The target is the DNA/RNA-binding protein Alba from the Asgard group of archaea, and the sequence used here may be one domain of it. The binding site is a largely hydrophobic helical surface, bordered by a short loop and a few polar and charged side chains.

Target sequence: MAKNEKKTKASKTEEKKTAKKATATKEPKEKAPSTKETKEKPENTIFVGSRPAMVYVLAVMTCFNEGKAKEVKICARGRAISTAVDVAELVRNRFITNLKVKSITTSTESVVRREGGGEANVSAIEIVLAK

The starting design is a 67-residue helical minibinder: DEENSEEEEEQRRIFRRFVREFGDYVRENGADEEAIAAFRRFARSFKRKGFKDAYEEGMRILKELLQ

This is the structural model for those sequences.
Amino acid sequence: MAKNEKKTKASKTEEKKTAKKATATKEPKEKAPSTKETKEKPENTIFVGSRPAMVYVLAVMTCFNEGKAKEVKICARGRAISTAVDVAELVRNRFITNLKVKSITTSTESVVRREGGGEANVSAIEIVLAK
Amino acid sequence: DEENSEEEEEQRRIFRRFVREFGDYVRENGADEEAIAAFRRFARSFKRKGFKDAYEEGMRILKELLQ
Repeated sequence: MAKNEKKTKASKTEEKKTAKKATATKEPKEKAPSTKETKEKPENTIFVGSRPAMVYVLAVMTCFNEGKAKEVKICARGRAISTAVDVAELVRNRFITNLKVKSITTSTESVVRREGGGEANVSAIEIVLAK
Repeated sequence: DEENSEEEEEQRRIFRRFVREFGDYVRENGADEEAIAAFRRFARSFKRKGFKDAYEEGMRILKELLQ
């Protein structure tokens, strides 16, 4: 039992310093990979939340540019629905003027309120923009 | 082919227009970290498509706006 305590303490200190130096040296694997796909979904789907509309406009524009996407899907729930409509209109009226609204679908979704607060129903929207 | 040069010109026009609109957004709302990160990702997508000159010009303009 005393050996585990010593190793835990040493590995914590070693990990911090080794991570700085060894990571820079041992990273032959691939430090940069996987980050992009983890952040942006390859499905060309943008989930609109509480950030300013411009953030989501940028994401939609990037999807059309980066993925050669012919369609981008804008999804939102509750109060974010108004923002999602704003995003769709900004993109197609000001930036990519040949886009069309292919479909608009509404639904009811169950969401978990805070932490263990159970489920609540909320309105949702899905807007498909297509070239 | 020659068809590509018209498409390239349109892509450059779209990028320049968006840089201008984003600049107006920053002037009115400030430099939100998330918005700036999203802009960089958008600009990088143009660089990846071969529009390196437009990307570099847009990033220069962004720097001036954030100063």

The target's Met54, Val55, Val57, Leu58, Met61 and Phe95 form the nonpolar middle of the site. Arg51 and Pro52 lie in the loop at one end, Thr62, Asn65 and Glu66 lie toward the other, and Arg94 sits on a neighbouring helix. The binder covers this surface with its first two helices. All structures and binding effects described here are computed by a model, and none is measured. Every mutation is in the binder, and each design is built from, and compared with, the best design so far.

The first design is Q11Y/F42P. Gln11, in helix 1, only grazes the target's Asn65, while Phe42, in helix 2, rests on the target's Leu58 and Met61. The predicted effect is strongly negative, and the model cannot place the binder with confidence. Proline removes the aromatic ring and tends to disrupt a helix, which makes it the likelier cause, although the two mutations cannot be separated here.

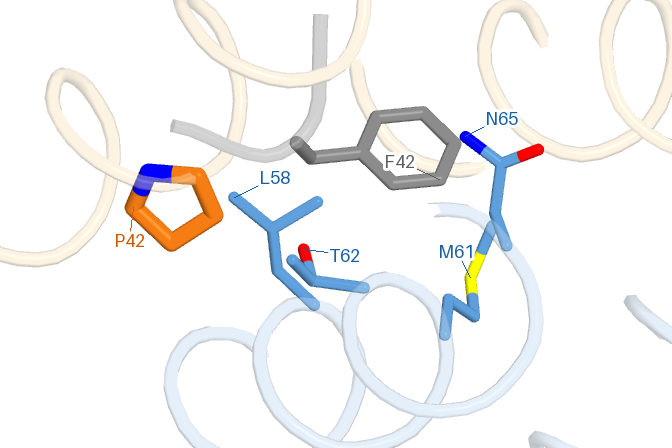
F42P beside the target's Leu58, Met61, Thr62 and Asn65, with the old side chain in gray, the new one in orange and target residues in blue. Dashes in these pictures mark polar contacts in a single prediction; the text goes by what most predictions agree on, which may be fewer bonds.

F39S replaces another helix 2 phenylalanine, which also lies against the target's Leu58. This design comes out far behind in the prediction, with no reliable binding pose. A small, polar serine probably leaves a gap beside the leucine, and it may also loosen the binder's own core.

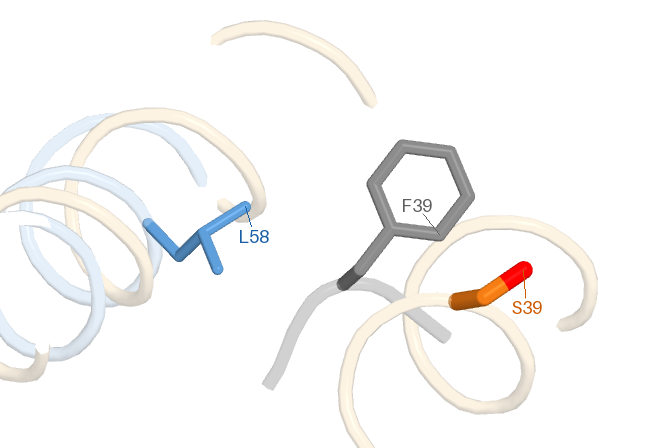
F39S overlaid on the earlier design's pose, with the target's Leu58.

Further along helix 2, S45A changes a serine that touches the target's Glu66. The mutation is predicted to diminish binding, and the binder's placement becomes uncertain. Alanine suits a helix well, so the loss more likely reflects the missing hydroxyl at this polar edge of the site.

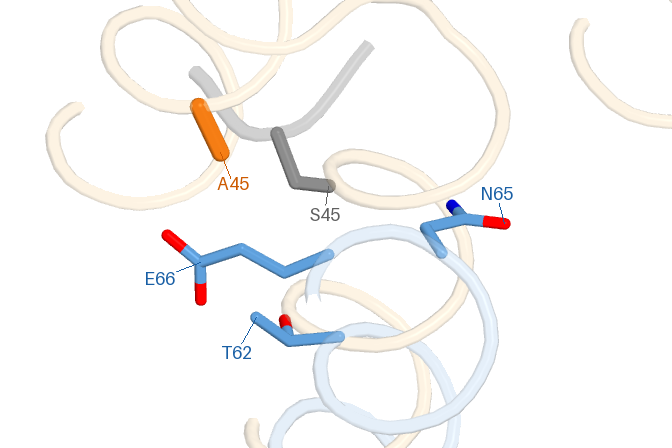
S45A overlaid on the earlier design's pose, near the target's Thr62, Asn65 and Glu66.

R17E/E21Q alters two charged residues in helix 1. Arg17 donates a hydrogen bond to the backbone of the target's Arg94, and Glu21 forms a salt bridge with that arginine while touching the target's Phe95. The design comes out about level in the prediction and is not kept. Both new side chains lie against Phe95, and the two polar links are gone. Those links may be worth little, as is common near solvent, or the two mutations may offset each other.

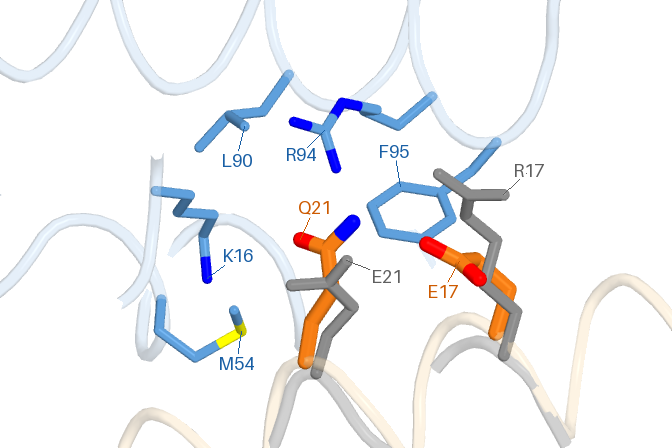
R17E/E21Q with the old binder overlaid on the new pose, near the target's Leu90, Arg94 and Phe95.

R17Y/F42Q changes both the arginine that bonds to the backbone of the target's Arg94 and the ring that covers the target's Leu58 and Met61. It scores below the starting design, and no dependable pose emerges. A polar amide seems a poor partner for leucine and methionine, but the new tyrosine may share the blame.

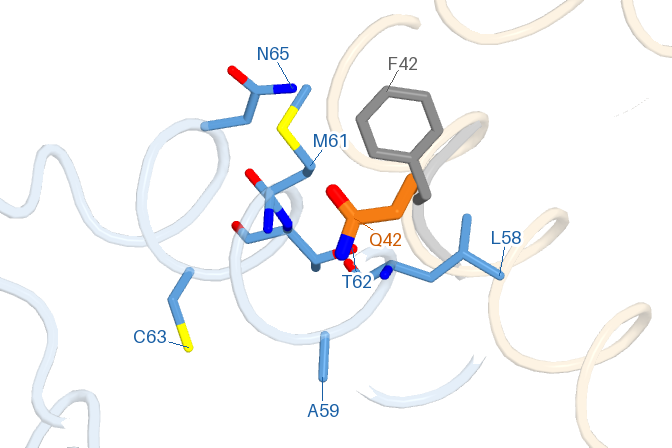
F42Q overlaid on the earlier design's pose, with target residues including Leu58, Met61 and Thr62.

In Y25V/R41V, valines replace Tyr25 of helix 1, which lies over the target's Pro52 and Met54, and Arg41 of helix 2, which touches the target's Thr62. The predicted effect is negative, and the model is unsure where the binder sits. Valine is short and branched near the backbone, so it could cost reach and helix stability at either position.

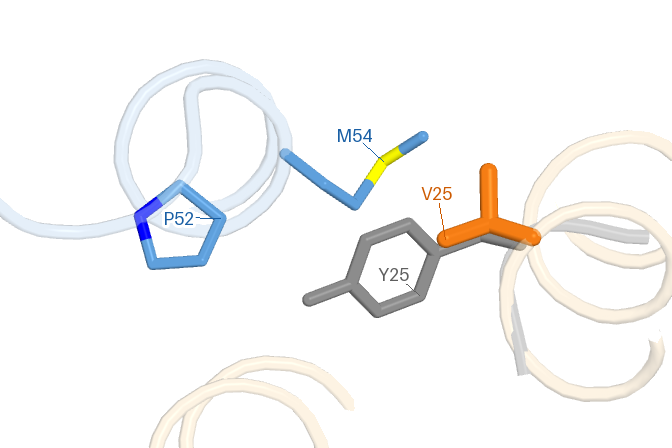
Y25V overlaid on the earlier design's pose, with the target's Pro52 and Met54.

E9R/Y25W combines a charge reversal at Glu9, which has no lasting contact with the target, with a change to the tyrosine on the target's Pro52 and Met54. This design comes out ahead in the prediction and becomes the best design so far, so both mutations are carried forward. Trp25 keeps the same two partners, Arg9 stays clear of the target, and the binder's Ser45 gains a backbone hydrogen bond to the target's Asn65. The broader indole ring may cover the proline and methionine more fully, though a contribution from Arg9 cannot be excluded.

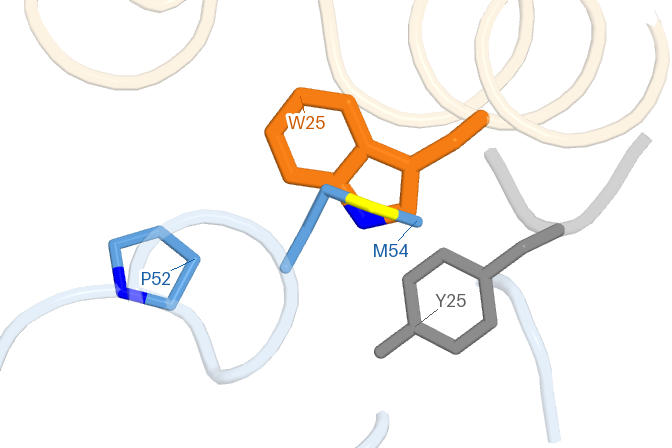
Y25W beside the target's Pro52 and Met54.

W25M/F42L swaps two rings for aliphatic side chains: Trp25 on the target's Pro52 and Met54, and Phe42 on its Leu58 and Met61. It scores far below the best design so far. Met25 reaches only Met54, and Leu42 only Leu58. Elsewhere, the binder's Ile14 settles on the target's Phe95, but Glu34 stops packing against the target's Arg51 and Ser45 loses its hydrogen bonds to the target's Asn65. Hydrophobicity alone appears insufficient, since each smaller side chain covers one partner where a ring covered two.

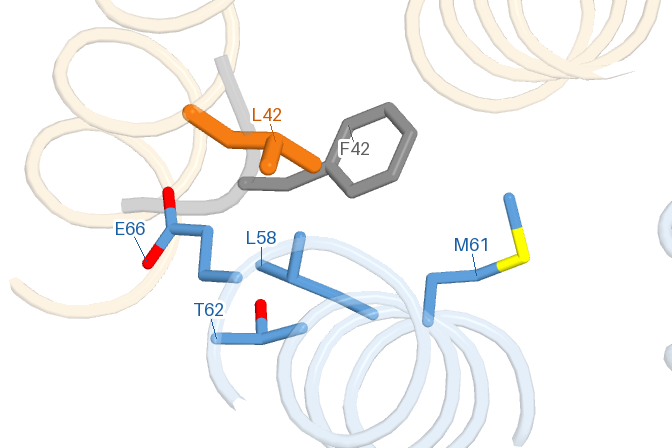
F42L beside the target's Leu58, Met61, Thr62 and Glu66.

E64R reverses a charge in helix 3, where Glu64 makes no regular contact with the target. The mutation is predicted to boost binding and joins the best design so far. Arg64 does not engage the target either, and the backbone hydrogen bond from the binder's Ser45 to the target's Asn65 disappears. The contacts do not explain the gain, which might come from a change in the binder's charge balance or stability.

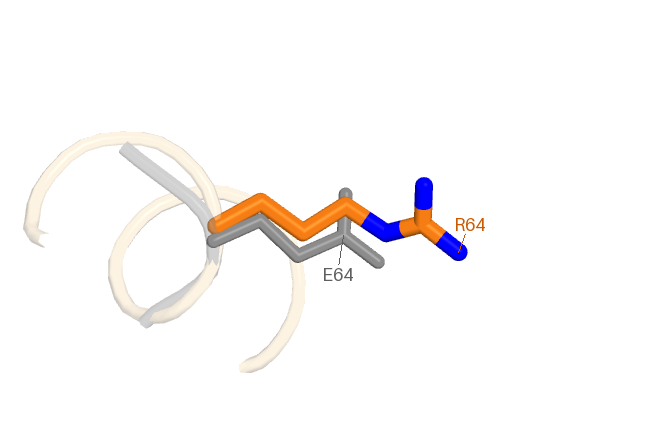
E64R with the old binder overlaid on the new pose, and no target residue close enough to be drawn.

S45T adds a methyl group to Ser45, which at this stage still makes a hydrogen bond to the target's Asn65 and nestles against both Asn65 and Glu66. The predicted effect is strongly negative, and the binder has no well-defined pose. Threonine retains a hydroxyl, so its branch may crowd the site or strain the helix.

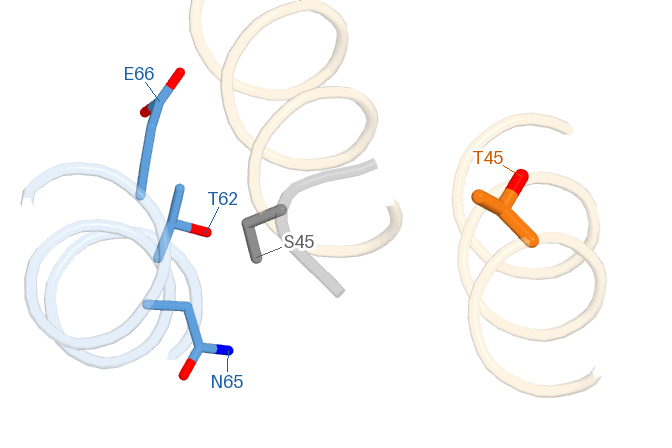
S45T overlaid on the earlier design's pose, near the target's Thr62, Asn65 and Glu66.

I14F enlarges a helix 1 residue that just brushes the target's Met61, Phe95 and Ile96. In the prediction, this design falls far behind. Phe14 packs against the target's Met61 and Asn65, and the binder's Asp32, Ala35 and Phe42 pick up contacts too. However, Arg17 loses its hydrogen bond to the target's Arg94, and Phe18 lets go of the target's Met54 and Val57. Such widespread changes suggest that the ring shifts the whole binder into a poorer fit, despite the added contacts.

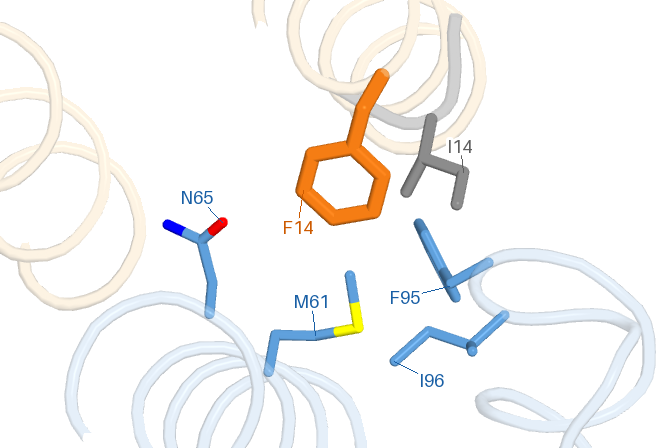
I14F among the target's Met61, Asn65, Phe95 and Ile96.

F42Q now appears alone, replacing the ring on the target's Leu58 and Met61. It is predicted to diminish binding sharply, and the model finds no convincing pose. This shows that the glutamine is enough to cause a predicted loss, probably because it puts a polar group against a nonpolar patch and covers less of it.

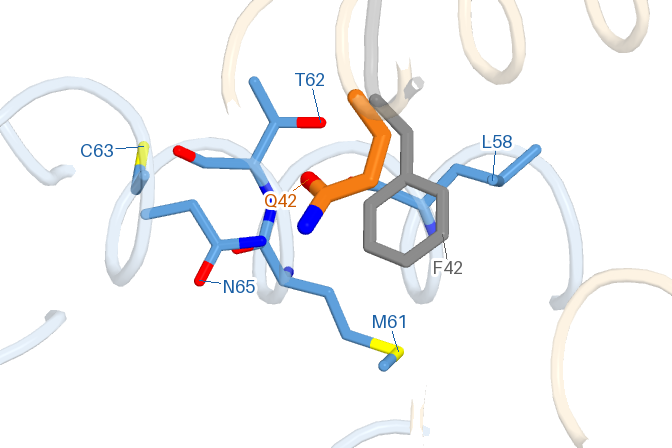
F42Q overlaid on the earlier design's pose, with target residues including Leu58, Met61 and Asn65.

E21D/R41I shortens Glu21, which pairs with the target's Arg94 and touches its Phe95, and replaces Arg41, now only in light contact with the target's Thr62 and Glu66. The design scores far below the best design so far. Asp21 keeps the salt bridge and the Phe95 contact, Ile41 skims Thr62, and the binder's Phe18 loses the target's Val57. These small changes hardly account for so large a drop. Both new residues favor helices less than the old ones, which may be part of the reason.

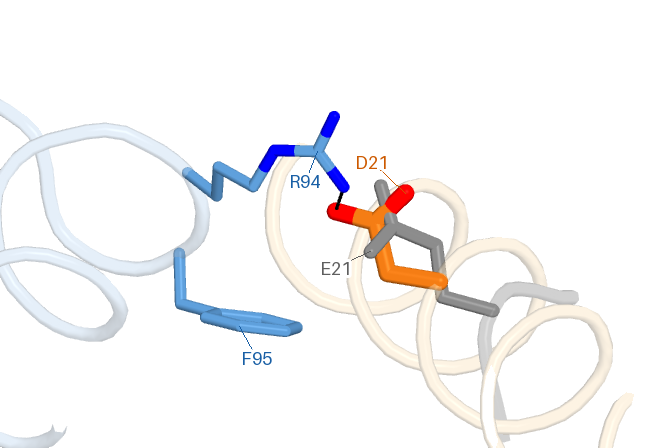
E21D beside the target's Arg94 and Phe95.

S45N puts an amide in place of the serine that bonds to the target's Asn65 and touches its Glu66. The predicted effect is a large negative one. Asn45 contacts only Glu66, while the binder's Arg48 loses its salt bridge to Glu66 and Lys49 comes away from Asn65. The larger side chain may push this end of helix 2 off the target. Together with the alanine and threonine results, this suggests that position 45 needs both a hydroxyl and a small size.

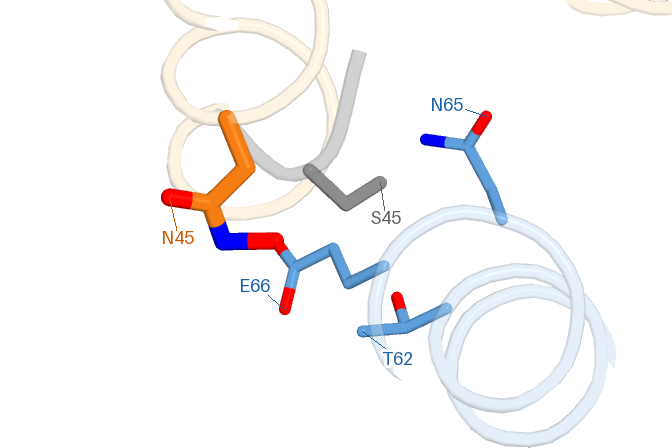
S45N near the target's Thr62, Asn65 and Glu66.

W25K exchanges the indole lying on the target's Pro52 and Met54 for a flexible, charged chain. It comes out far behind in the prediction, without a trustworthy pose. Lysine lacks a flat face to lay on the proline, and its charge may be unwelcome near the target's Arg51.

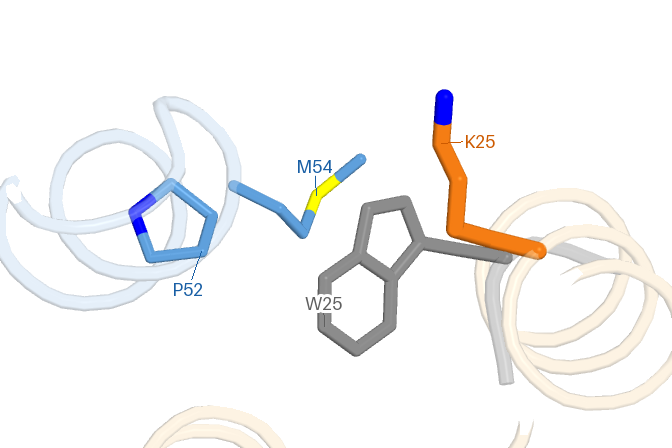
W25K overlaid on the earlier design's pose, with the target's Pro52 and Met54.

W25D/F46G replaces the same tryptophan along with Phe46 of helix 2, which rests on the target's Asn65. Predicted binding is greatly diminished. Asp25 touches Met54 but not Pro52, and Gly46 makes no persistent contact with the target. Packing is lost at both ends of the site, and glycine may also weaken the helix, so either mutation could be responsible.

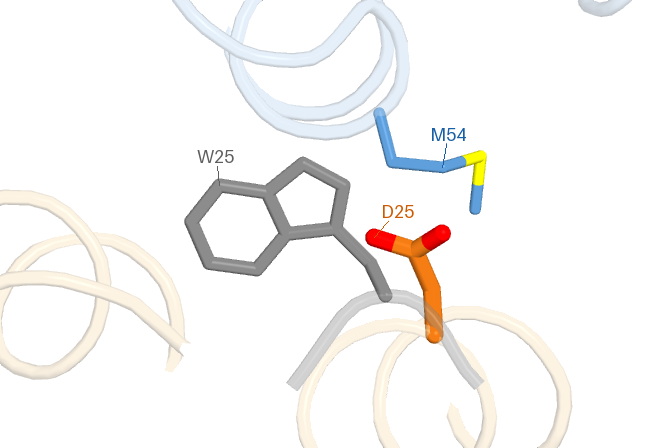
W25D with the old binder overlaid on the new pose, beside the target's Met54.

F18M changes a central helix 1 residue that contacts the target's Met54, Val57, Leu58, Met61 and Phe95. The mutation is predicted to boost binding greatly and is kept. Met18 touches only Leu58 and Phe95. The binder's Ser45 regains its backbone hydrogen bond to the target's Asn65, while Arg17 loses its bond to the target's Arg94 and sits close to that like charge. The contacts alone do not explain the gain. One possibility is that the rigid ring was slightly too bulky, and that flexible methionine lets both helices seat better.

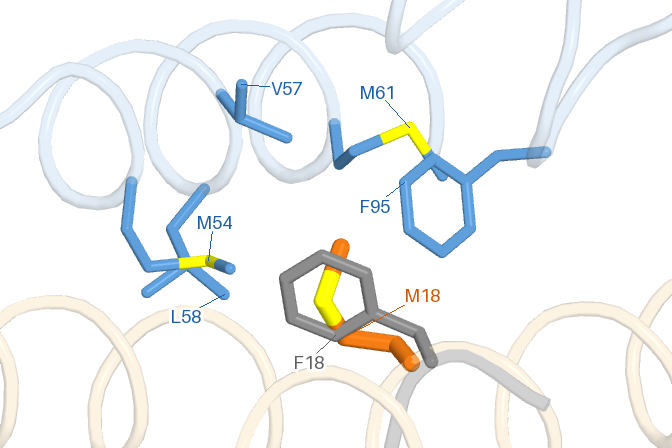
F18M among the target's Met54, Val57, Leu58, Met61 and Phe95.

The best design overall is therefore E9R/F18M/Y25W/E64R. It scores far above the starting design, and its interface is predicted with confidence.

Final sequence: DEENSEEEREQRRIFRRMVREFGDWVRENGADEEAIAAFRRFARSFKRKGFKDAYEEGMRILKRLLQ

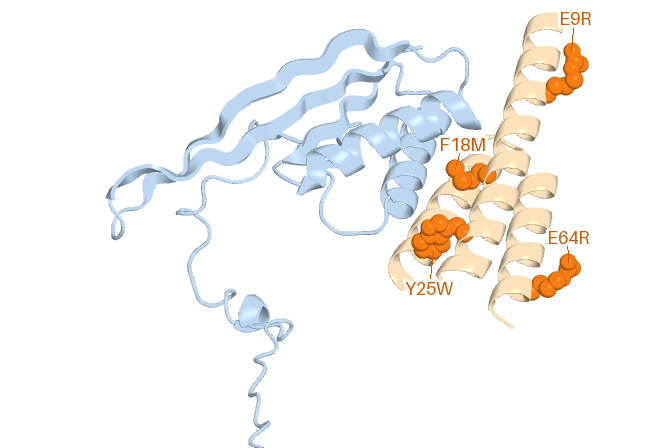
The final complex, with the target in pale blue, the binder in pale orange and the side chains that differ from the start as orange spheres.

For this target, the predictions favor close hydrophobic coverage of Met54, Leu58, Met61 and Phe95. The binder's Phe22, Phe39 and Phe42 gather around Leu58, and every design that replaces Phe39 or Phe42 falls behind. Position 18 does better with a flexible methionine than with phenylalanine, while position 25 favors a broad aromatic ring across the target's Pro52 and Met54.

At the polar edge, the predictions favor serine at binder position 45, hydrogen-bonded to the target's Asn65 and supported by Phe46 and Lys49. Salt bridges ring the modelled interface, joining the binder's Glu21, Glu34 and Arg48 to the target's Arg94, Arg51 and Glu66, respectively. The Glu21 bridge can be lost without a net predicted cost in one double mutant, and the other two are not tested directly. Away from the interface, arginine at position 64 helps in the prediction for reasons that remain unclear.

The predictions argue against polar residues at binder positions 39 and 42, small or charged ones at 25, a bulky ring at 14, and even conservative substitutes for Ser45. They also give reason for caution with proline, glycine and branched residues such as valine in the binding helices, although most of that evidence comes from paired mutations.